# Fitting an antibody to a bacterial glutathione S-transferase

This site on a bacterial glutathione S-transferase poses a mixed chemical problem. A helix and nearby strands present aromatic and aliphatic side chains, while an adjoining loop combines proline and tryptophan with acidic residues and polar backbone groups. A binder has to cover nonpolar surface while compensating any polar group that it cuts off from water.

Target sequence: MAEGLKLADCINETCPWSGEPVSADSLIVYQDNVVGFCNPGCRDKFQKAVQLFDGIASQRPGEAN

Starting antibody Fv: VH: QLQLQESGPGLVKPSETLTLTCTVSGGSISKIFIWWVWIRQPPGKGLEWIGHIFSNVITIYNPSLKSRVTVSVDTSKNQFSLKLNSVAATDTALYYCARSEVVKGTPGFAIWGQGTLVTVSS VL: QSALTQPASVSGSPGQSITISCTGTSSDLGKSLFVSWYQQHPGKAPELMIYKVSERPSGVSDRFSGSKSGNTASLTISGLQAEDEADYYCSSLNKGGNWVFGGGTKLTVL

Predicted starting complex, target first:
């Protein structure tokens, strides 16, 4: 099975929202870095905010090549 | 070596918009997982958080100021800015920009500008 | 008014220990892990002394320590020195994602 993101590659040790340690089940890639959160809920909130921002900023070139 | 410097008018008339800019040197404003923060201190009084932008994406403002405040980033100039609409005498304060990051373990305001005094007067 | 409550002033003699309290609601302080303390000398920008409740930045004396129990955070300064005379502010990132400050405490070294 292909490996997911690894806690060892995460650039932050502490969740920016809660101050709790980063959990391995709550990692994402953001701007070519592995970043993490204390739980999936915090990760998903950040991911939604990023997607909303990117959708606004990249309206014209919406196609990935 | 990273430094912050506030710039903007020292005097603003009531009901006008205050615009301040914080210039970042010795580091990139595009670095992720950073709070870019505005804080003010009325003369002889305590510190008040105005608002911040986190990772250039998420803005959050002090509820008492939210209707009048905007924080934004200009990555091409390595700057972030504060706009405060409809100013009154009670907005007279020393305005600081500050930086906090979570990546290297100092998620308090470790870096501050020198502050710039803004006086609201007719 | 300030979301976090601090005493207006405290005093101590050189060589003694003093503690400054910072009290808030559960949402503003009790459940926060991002509690910090700042020292401000007259005419100067605040300086970070404690972050994450009890951590010291590089260069801050180990005479400064922080703790939190329930809804109260505390800054303790041991071995008090004249240069410690300043205003002190607590701050927290609350559960609503807002930074809040205490009203400040003037420390006098007698």
């Amino acid at each position: 099975m292909a490996e997911g993101l690894k806690l060892a590659d995460c650039i932050n040790e502490t969740c920016p929202w809660s101050g709790e340690p980063v959990s391995a089940d709550s990692l994402i890639v953001y701007q070519d870095n592995v970043v993490g959160f204390c739980n999936p809920g915090c990760r998903d909130k950040f991911q939604k905010a990023v997607q909303l921002f990117d959708g606004i900023a990249s309206q014209r070139p919406g196609e990935a090549n | 070596q990273l430094q912050l410097q506030e710039s903007g008018p020292g005097l603003v008339k009531p009901s006008e918009t205050l615009t301040l800019t914080c210039t970042v040197s010795g580091g990139s404003i595009s670095k992720i997982f950073i709070w870019w923060v505005w804080i003010r201190q009325p003369p002889g009084k305590g510190l008040e958080w105005i608002g911040h932008i986190f990772s250039n994406v998420i803005t959050i403002y002090n509820p008492s100021l939210k209707s009048r405040v905007t924080v934004s980033v200009d990555t091409s100039k390595n700057q972030f800015s504060l706009k405060l609409n409809s100013v009154a005498a009670t907005d007279t304060a020393l305005y600081y920009c500050a930086r906090s990051e979570v990546v290297k373990g100092t998620p308090g305001f470790a870096i501050w500008g020198q502050g710039t005094l803004v006086t609201v007067s007719s | 008014q300030s979301a976090l409550t601090q005493p207006a002033s405290v005093s101590g003699s050189p060589g003694q220990s003093i503690t400054i309290s910072c009290t808030g609601t559960s949402s503003d302080l009790g459940k926060s892990l991002f509690v910090s303390w700042y020292q401000q000398h007259p005419g100067k920008a605040p300086e970070l002394m404690i972050y994450k409740v009890s951590e010291r930045p590089s260069g801050v004396s180990d005479r400064f320590s922080g703790s939190k129990s329930g809804n109260t955070a505390s800054l303790t300064i041991s071995g008090l020195q004249a240069e410690d005379e300043a205003d002190y502010y607590c701050s927290s990132l609350n559960k609503g994602g807002n930074w809040v400050f205490g009203g400040g405490t003037k420390l006098t070294v007698l």

All structures here are computed, and the effect of each substitution is judged from a prediction of the interface, with nothing measured. Numbering is sequential along each chain and follows no antibody convention. Antibody residues are marked heavy or light, and all others belong to the target. Each design is made from, and compared with, the parent sequence, meaning the best one so far.

## Design 1

What does heavy V103T, in CDR-H3, do to the starting antibody?

Result: The design is predicted to bind much more tightly and becomes the parent sequence. Threonine keeps valine's branched shape but trades a methyl for a hydroxyl. Both side chains rest against target Ile11, so the local contacts do not explain the gain. The antibody also shifts on the target, which may contribute.

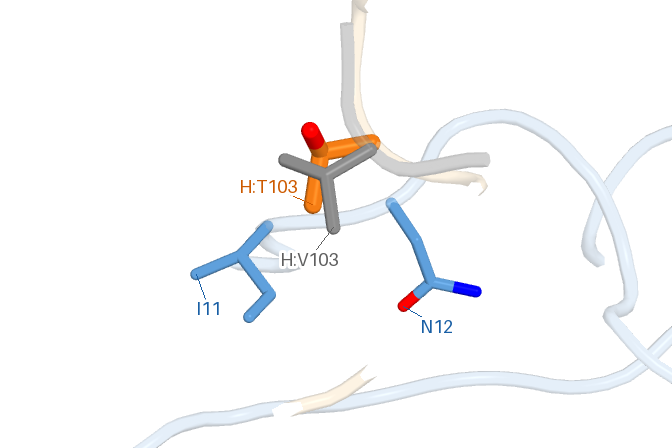
Heavy V103T beside target Ile11 and Asn12, with the old side chain gray, the new one orange and target residues blue. Dashes in these pictures mark polar contacts in a single prediction; the text follows the consensus of the predictions, so the two can differ.

## Design 2

How do heavy V57F, heavy V102L and light F34L fare together?

Result: Predicted binding is tighter, and all three are carried forward. In CDR-H2, heavy Val57 reaches only target Phe53, whereas phenylalanine spreads across Phe46, Ala49, Val50 and Phe53 on the helix. Heavy Leu102 keeps valine's contact with Pro16 and adds Asn12 and Thr14. Light Leu34 gives up Pro16 but retains Thr14 and Gly19.

Fuller coverage of the nonpolar helix is a plausible benefit, but the antibody moves again and no substitution can be credited separately.

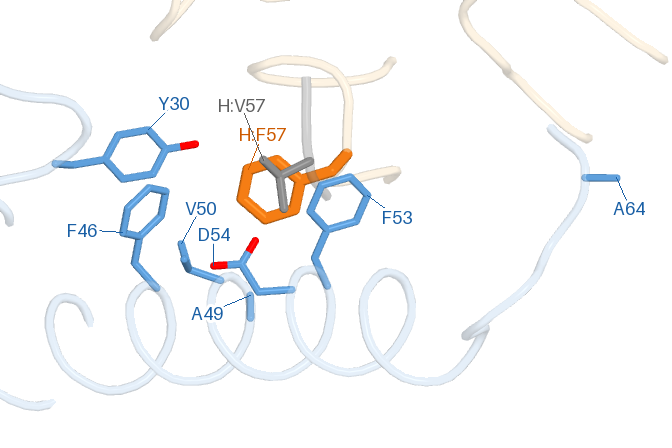
Heavy V57F with target residues including Phe46, Ala49, Val50 and Phe53.

## Design 3

What happens when light G97I adds a side chain in CDR-L3?

Result: This design is predicted to bind more weakly, so glycine stays. Light Gly97 makes a main-chain hydrogen bond with the backbone of target Trp17. Isoleucine lies against Trp17 but loses that bond, suggesting that a bulky, branched residue hinders the close approach of the backbones.

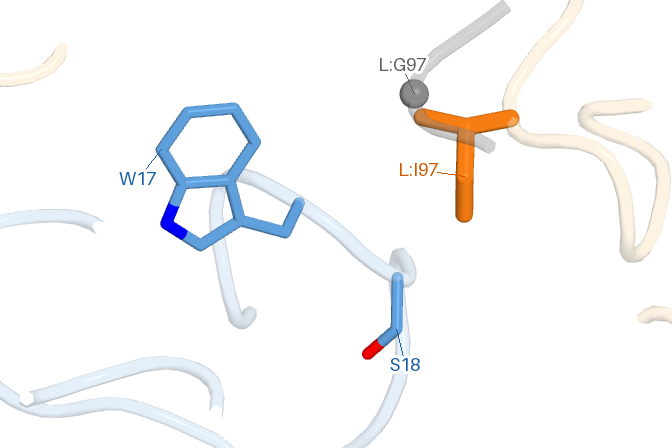
Light G97I beside target Trp17 and Ser18.

## Design 4

What is the combined effect of heavy I32L, light L33I and light L93D?

Result: Binding is predicted to be much weaker, and the set is dropped. In the parent sequence, heavy Ile32 meets target Tyr30 and Asn33, light Leu33 touches Thr14 and Pro21 while bonding to the Gly19 backbone, and light Leu93 covers Pro16 and Ser18. The variant cannot be placed reliably, so its contacts are unknown. Burying aspartate near Pro16 could be costly, but either change in branching might also matter.

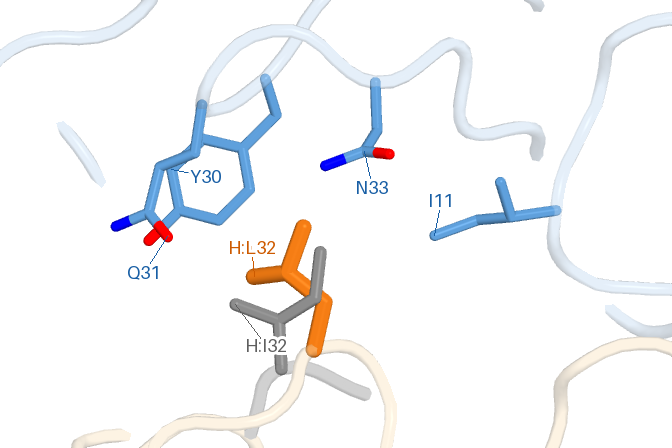
Heavy I32L with target Ile11, Tyr30, Gln31 and Asn33.

## Design 5

How does the interface respond to light S32L, in CDR-L1?

Result: The antibody is predicted to bind much more weakly, and serine is retained. Light Ser32 only grazes target Ser18 and Gly19, and leucine finds no lasting contact. Light Lys31 also loses Glu20, light Leu34 loses Gly19, and heavy Ile60 loses Trp17. The small polar residue may help its neighbours settle against the target loop.

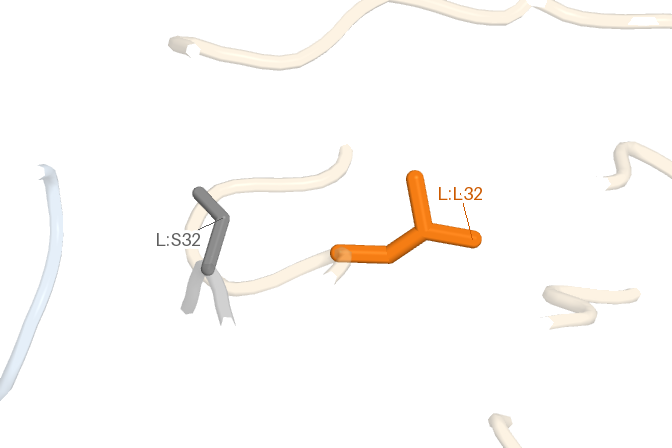
Light S32L, with the parent antibody overlaid on the new pose and no target residue near enough to draw.

## Design 6

What follows from light L93I, which moves a side-chain branch in CDR-L3?

Result: Weaker binding is predicted, leaving the parent sequence unchanged. Light Leu93 sits against target Pro16 and Ser18, while isoleucine merely brushes these and Gly19. Branching next to the backbone seems to fit less well, despite a new main-chain hydrogen bond between light Gly96 and target Trp17.

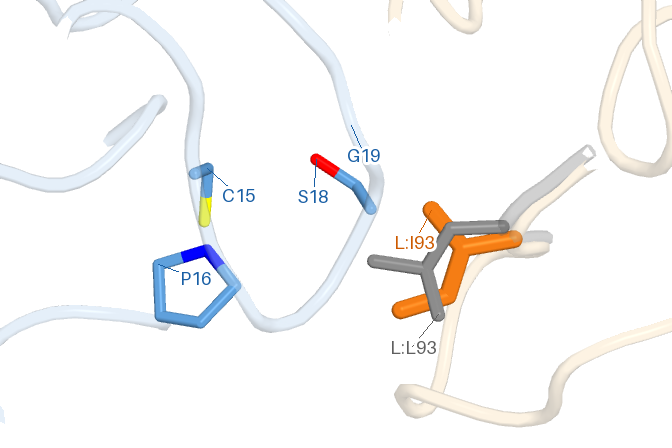
Light L93I with target Cys15, Pro16, Ser18 and Gly19.

## Design 7

What comes of redistributing aromatic rings through heavy F57I, heavy L102F and light L34Y?

Result: The combination is predicted to bind much more weakly and is discarded. It alters the residues covering the target helix (heavy Phe57), Asn12, Thr14 and Pro16 (heavy Leu102), and Thr14 and Gly19 (light Leu34). No dependable arrangement of the complex emerges, so reduced helix coverage and crowding at the loop are only possibilities.

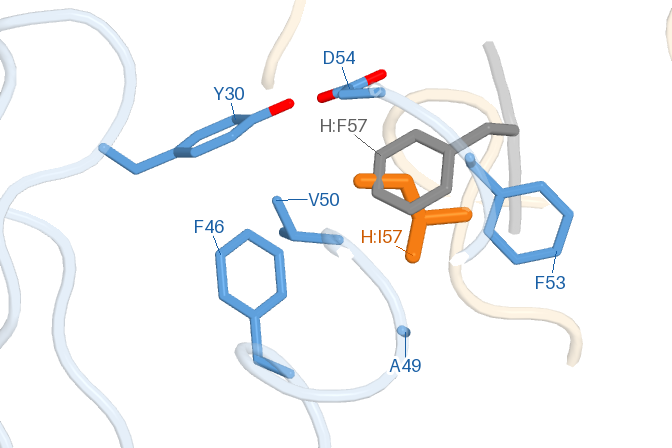
Heavy F57I in the combined design, with target residues including Phe46, Val50, Phe53 and Asp54.

## Design 8

What does heavy F57I do alone?

Result: It too is predicted to bind much more weakly, so phenylalanine remains. Isoleucine holds target Ala49, Val50 and Phe53 but misses Phe46, and the contacts of heavy Ile32 and heavy Phe33 rearrange. Hydrophobicity alone appears insufficient, with the broad ring probably suiting this helix face better. This substitution could account for the previous result, although its partners there may also do harm.

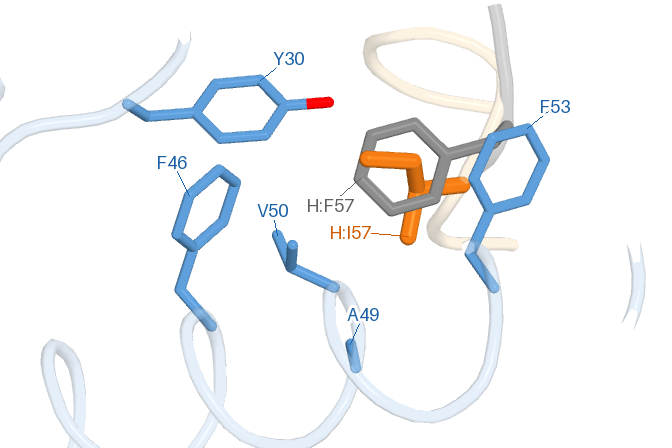
Heavy F57I with target Tyr30, Phe46, Ala49, Val50 and Phe53.

## Design 9

How does a design with light L33K, L34N and K95R compare?

Result: It is predicted to bind more weakly and is set aside. Light Lys33 keeps target Pro21 but loses Thr14 and the backbone bond to Gly19. Light Asn34 only skims Thr14 and Gly19, while light Arg95 preserves lysine's salt bridge to Glu20. The looser fit of the polar CDR-L1 residues is a likely cause, though it is not isolated.

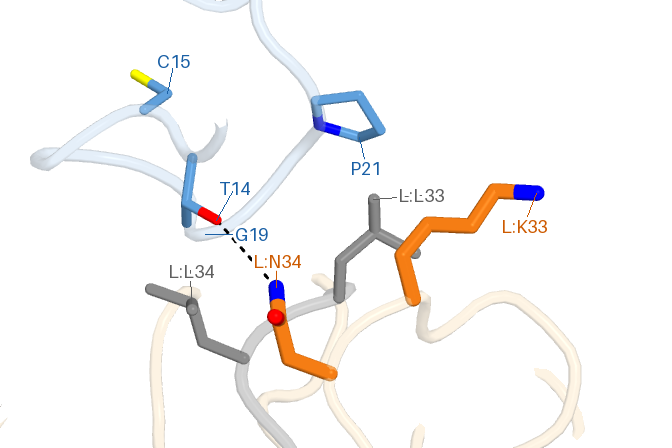
Light L33K and L34N with target Thr14, Cys15, Gly19 and Pro21.

## Design 10

What does light L93F do in CDR-L3?

Result: Predicted binding is about the same, and leucine stays. The ring keeps target Ser18 and exchanges Pro16 for Gly19. Like leucine, and unlike isoleucine, phenylalanine is unbranched at its first side-chain carbon, which may explain the tolerance. Heavy Phe57 loses Phe46 as heavy Phe54 picks it up. That exchange also occurs in designs 3 and 9, so it is unlikely to explain their outcomes alone.

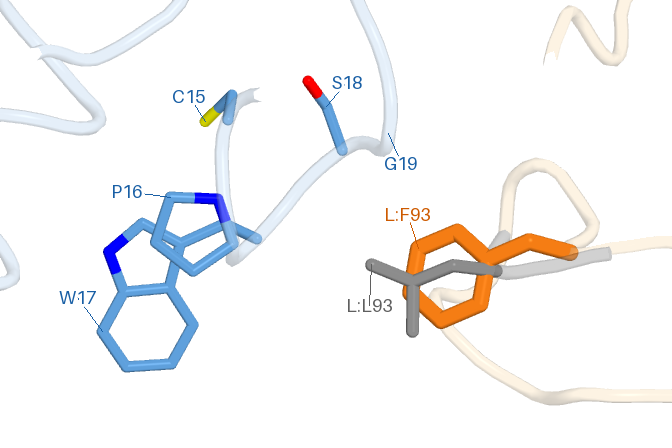
Light L93F beside the target stretch from Cys15 to Gly19.

## Design 11

What happens with heavy I32H, heavy L102T and light L93T?

Result: Much weaker binding is predicted, and none is kept. More polar side chains replace aliphatic ones that meet target Tyr30 and Asn33 (heavy Ile32) and flank Pro16 (heavy Leu102 and light Leu93). Lost nonpolar packing is a reasonable guess, but the modelled complex is too uncertain to show new contacts or single out a cause.

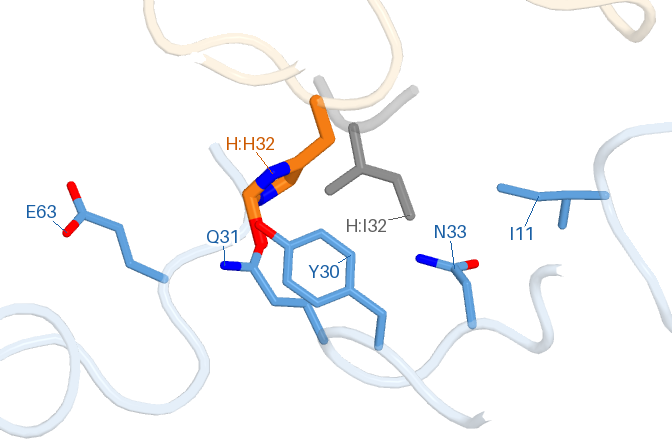
Heavy I32H with target residues including Ile11, Tyr30, Gln31 and Asn33.

## Design 12

What is the effect of light L29M, in CDR-L1?

Result: The design is predicted to bind more tightly and becomes the parent sequence. Neither leucine nor methionine makes a persistent contact with the target, so contacts offer no explanation. The flexible, unbranched methionine might adjust how the antibody loop is supported.

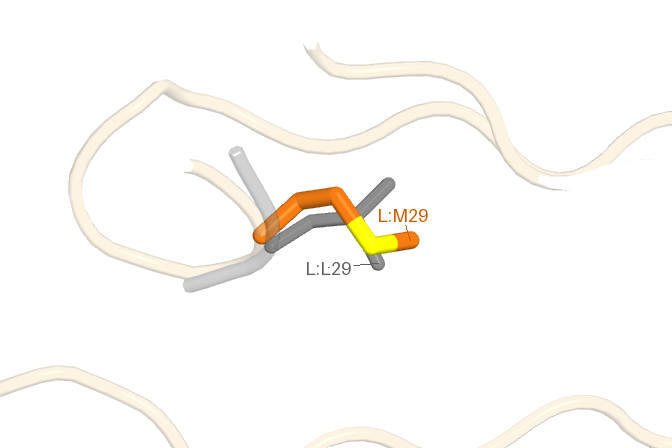
Light L29M, with no target residue close enough to be shown.

## Design 13

How does light L33H, further along the same loop, fare?

Result: Predicted binding weakens, so leucine is kept. Histidine retains target Pro21 but loses Thr14 and the main-chain hydrogen bond to Gly19, just as lysine does in design 9. Leucine's nonpolar fit between Thr14 and Pro21 probably helps position the backbone for that bond.

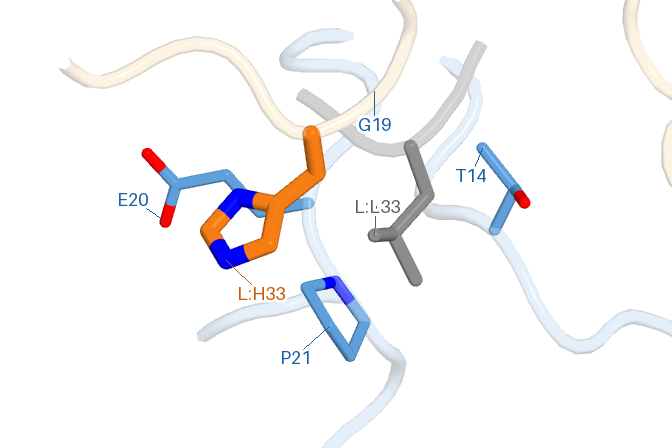
Light L33H with target Thr14, Gly19, Glu20 and Pro21.

## Design 14

What do heavy S100A, light K95S and light G97S do together?

Result: They are predicted to tighten binding, and all enter the parent sequence. Light Ser97 keeps glycine's main-chain bond with target Trp17, adds a hydrogen bond to that residue's backbone and nestles against it. Light Ser95 stays in faint contact with Trp17 and Ser18, giving up lysine's now marginal contact with Glu20. Heavy position 100 has no stable target contact before or after.

Serine seems small enough to preserve the bond that isoleucine loses at light 97, but the gain belongs to the whole set.

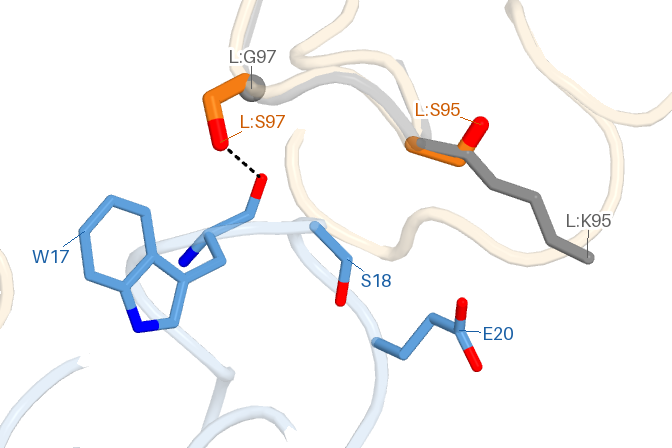
Light G97S and K95S with target Trp17, Ser18 and Glu20.

## Design 15

What follows from heavy F33I, in CDR-H1?

Result: This variant is predicted to bind more weakly and is not adopted. Heavy Phe33 spans target Asn12, Tyr30, Val35 and Phe46, linking loop, strands and helix. Isoleucine reaches only Ile11 and Val35, apparently lacking the length and flat face to bridge those regions.

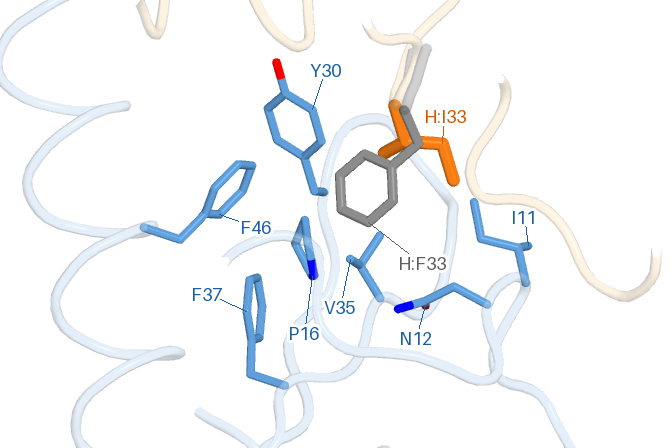
Heavy F33I with target residues including Ile11, Asn12, Tyr30, Val35 and Phe46.

## Design 16

How does light S32F affect the interface?

Result: Binding is predicted to be weaker, and serine again stays. The ring presses on target Ser18 and Glu20, which serine only brushes. However, light Leu93 loses Ser18, and light Ser97 loses its main-chain bond with Trp17, so the added contact seems to come at the expense of CDR-L3. Size is probably not the whole story, since the smaller leucine causes a larger setback in its own parent sequence.

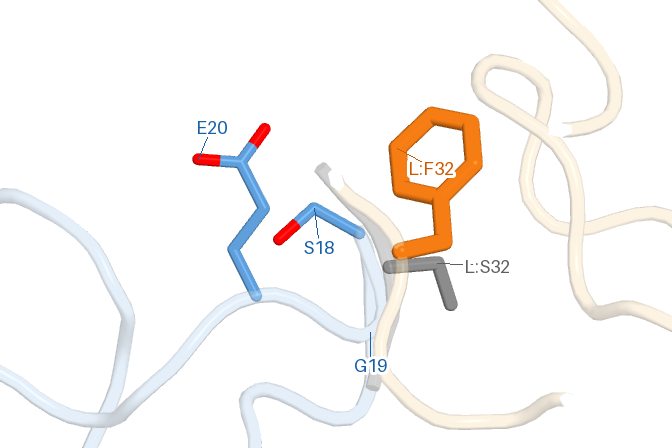
Light S32F beside target Ser18, Gly19 and Glu20.

## Design 17

What is the outcome of heavy F57D, heavy I60W and light S32Q?

Result: The design is predicted to bind much more weakly and is rejected. Heavy Asp57 keeps only Phe53 from the ring's helix contacts and brings negative charge near target Asp54. Heavy Trp60 turns a glancing contact with Trp17 into packing against Trp17 and Lys45. Light Gln32 also engages more than serine, bonding to the Ser18 backbone and touching Gly19. Lost helix coverage and charge repulsion plausibly outweigh these additions, though the effects cannot be separated.

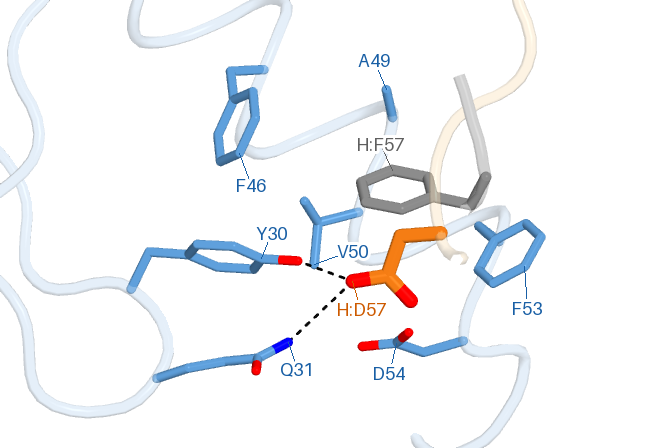
Heavy F57D with target residues including Phe46, Ala49, Val50, Phe53 and Asp54.

## Design 18

What does light K31R, an exchange of basic residues in CDR-L1, do?

Result: Predicted binding is essentially unchanged, and lysine is retained. Both side chains lie against target Glu20, and arginine adds a salt bridge. The cost of taking water from the charged groups may offset their attraction.

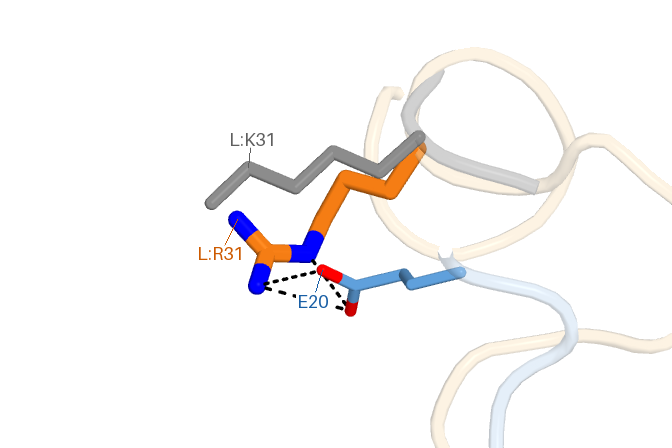
Light K31R beside target Glu20.

## What this target wants from a binder

Design 14 is the best overall and is predicted to bind much more tightly than the starting antibody, with a confidently modelled interface. It carries heavy V57F, S100A, V102L and V103T, plus light L29M, F34L, K95S and G97S.

Final sequence: VH: QLQLQESGPGLVKPSETLTLTCTVSGGSISKIFIWWVWIRQPPGKGLEWIGHIFSNFITIYNPSLKSRVTVSVDTSKNQFSLKLNSVAATDTALYYCARAELTKGTPGFAIWGQGTLVTVSS VL: QSALTQPASVSGSPGQSITISCTGTSSDMGKSLLVSWYQQHPGKAPELMIYKVSERPSGVSDRFSGSKSGNTASLTISGLQAEDEADYYCSSLNSGSNWVFGGGTKLTVL

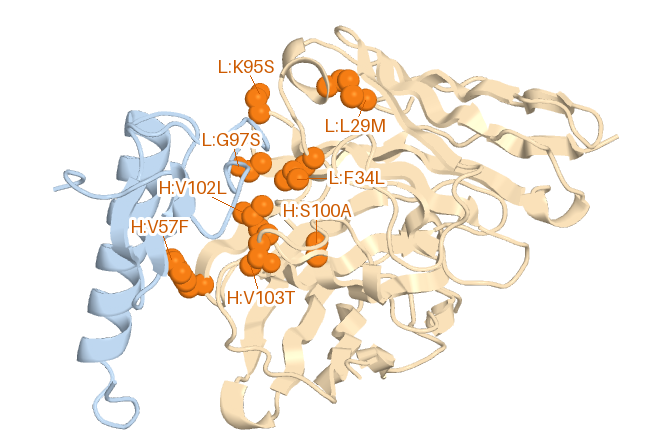
The final complex, with the target pale blue, the antibody pale orange and side chains that differ from the start as orange spheres.

On the heavy chain, the predictions favor aromatic rings over the target's nonpolar face: heavy Phe57 along the helix from Phe46 to Phe53, and heavy Phe33 between helix, strands and loop. They also favor heavy Thr103 and light Met29, for reasons the contacts leave open.

Along the target loop, they favor residues that preserve backbone hydrogen bonds, with leucine at light 33 beside Gly19 and a small residue at light 97 beside Trp17. Serine suits light 32, and leucine or phenylalanine suits light 93. Heavy Leu102 and light Leu34 cover Pro16 and Thr14 respectively, though their support comes only from combined substitutions.

The predictions argue against isoleucine at heavy 33, heavy 57, light 93 and light 97, against bulky residues at light 32, and against polar replacements at light 33. Negative charge near target Asp54 is probably also best avoided. Above all, they favor keeping the aromatic coverage and backbone pairing intact over simply adding contacts.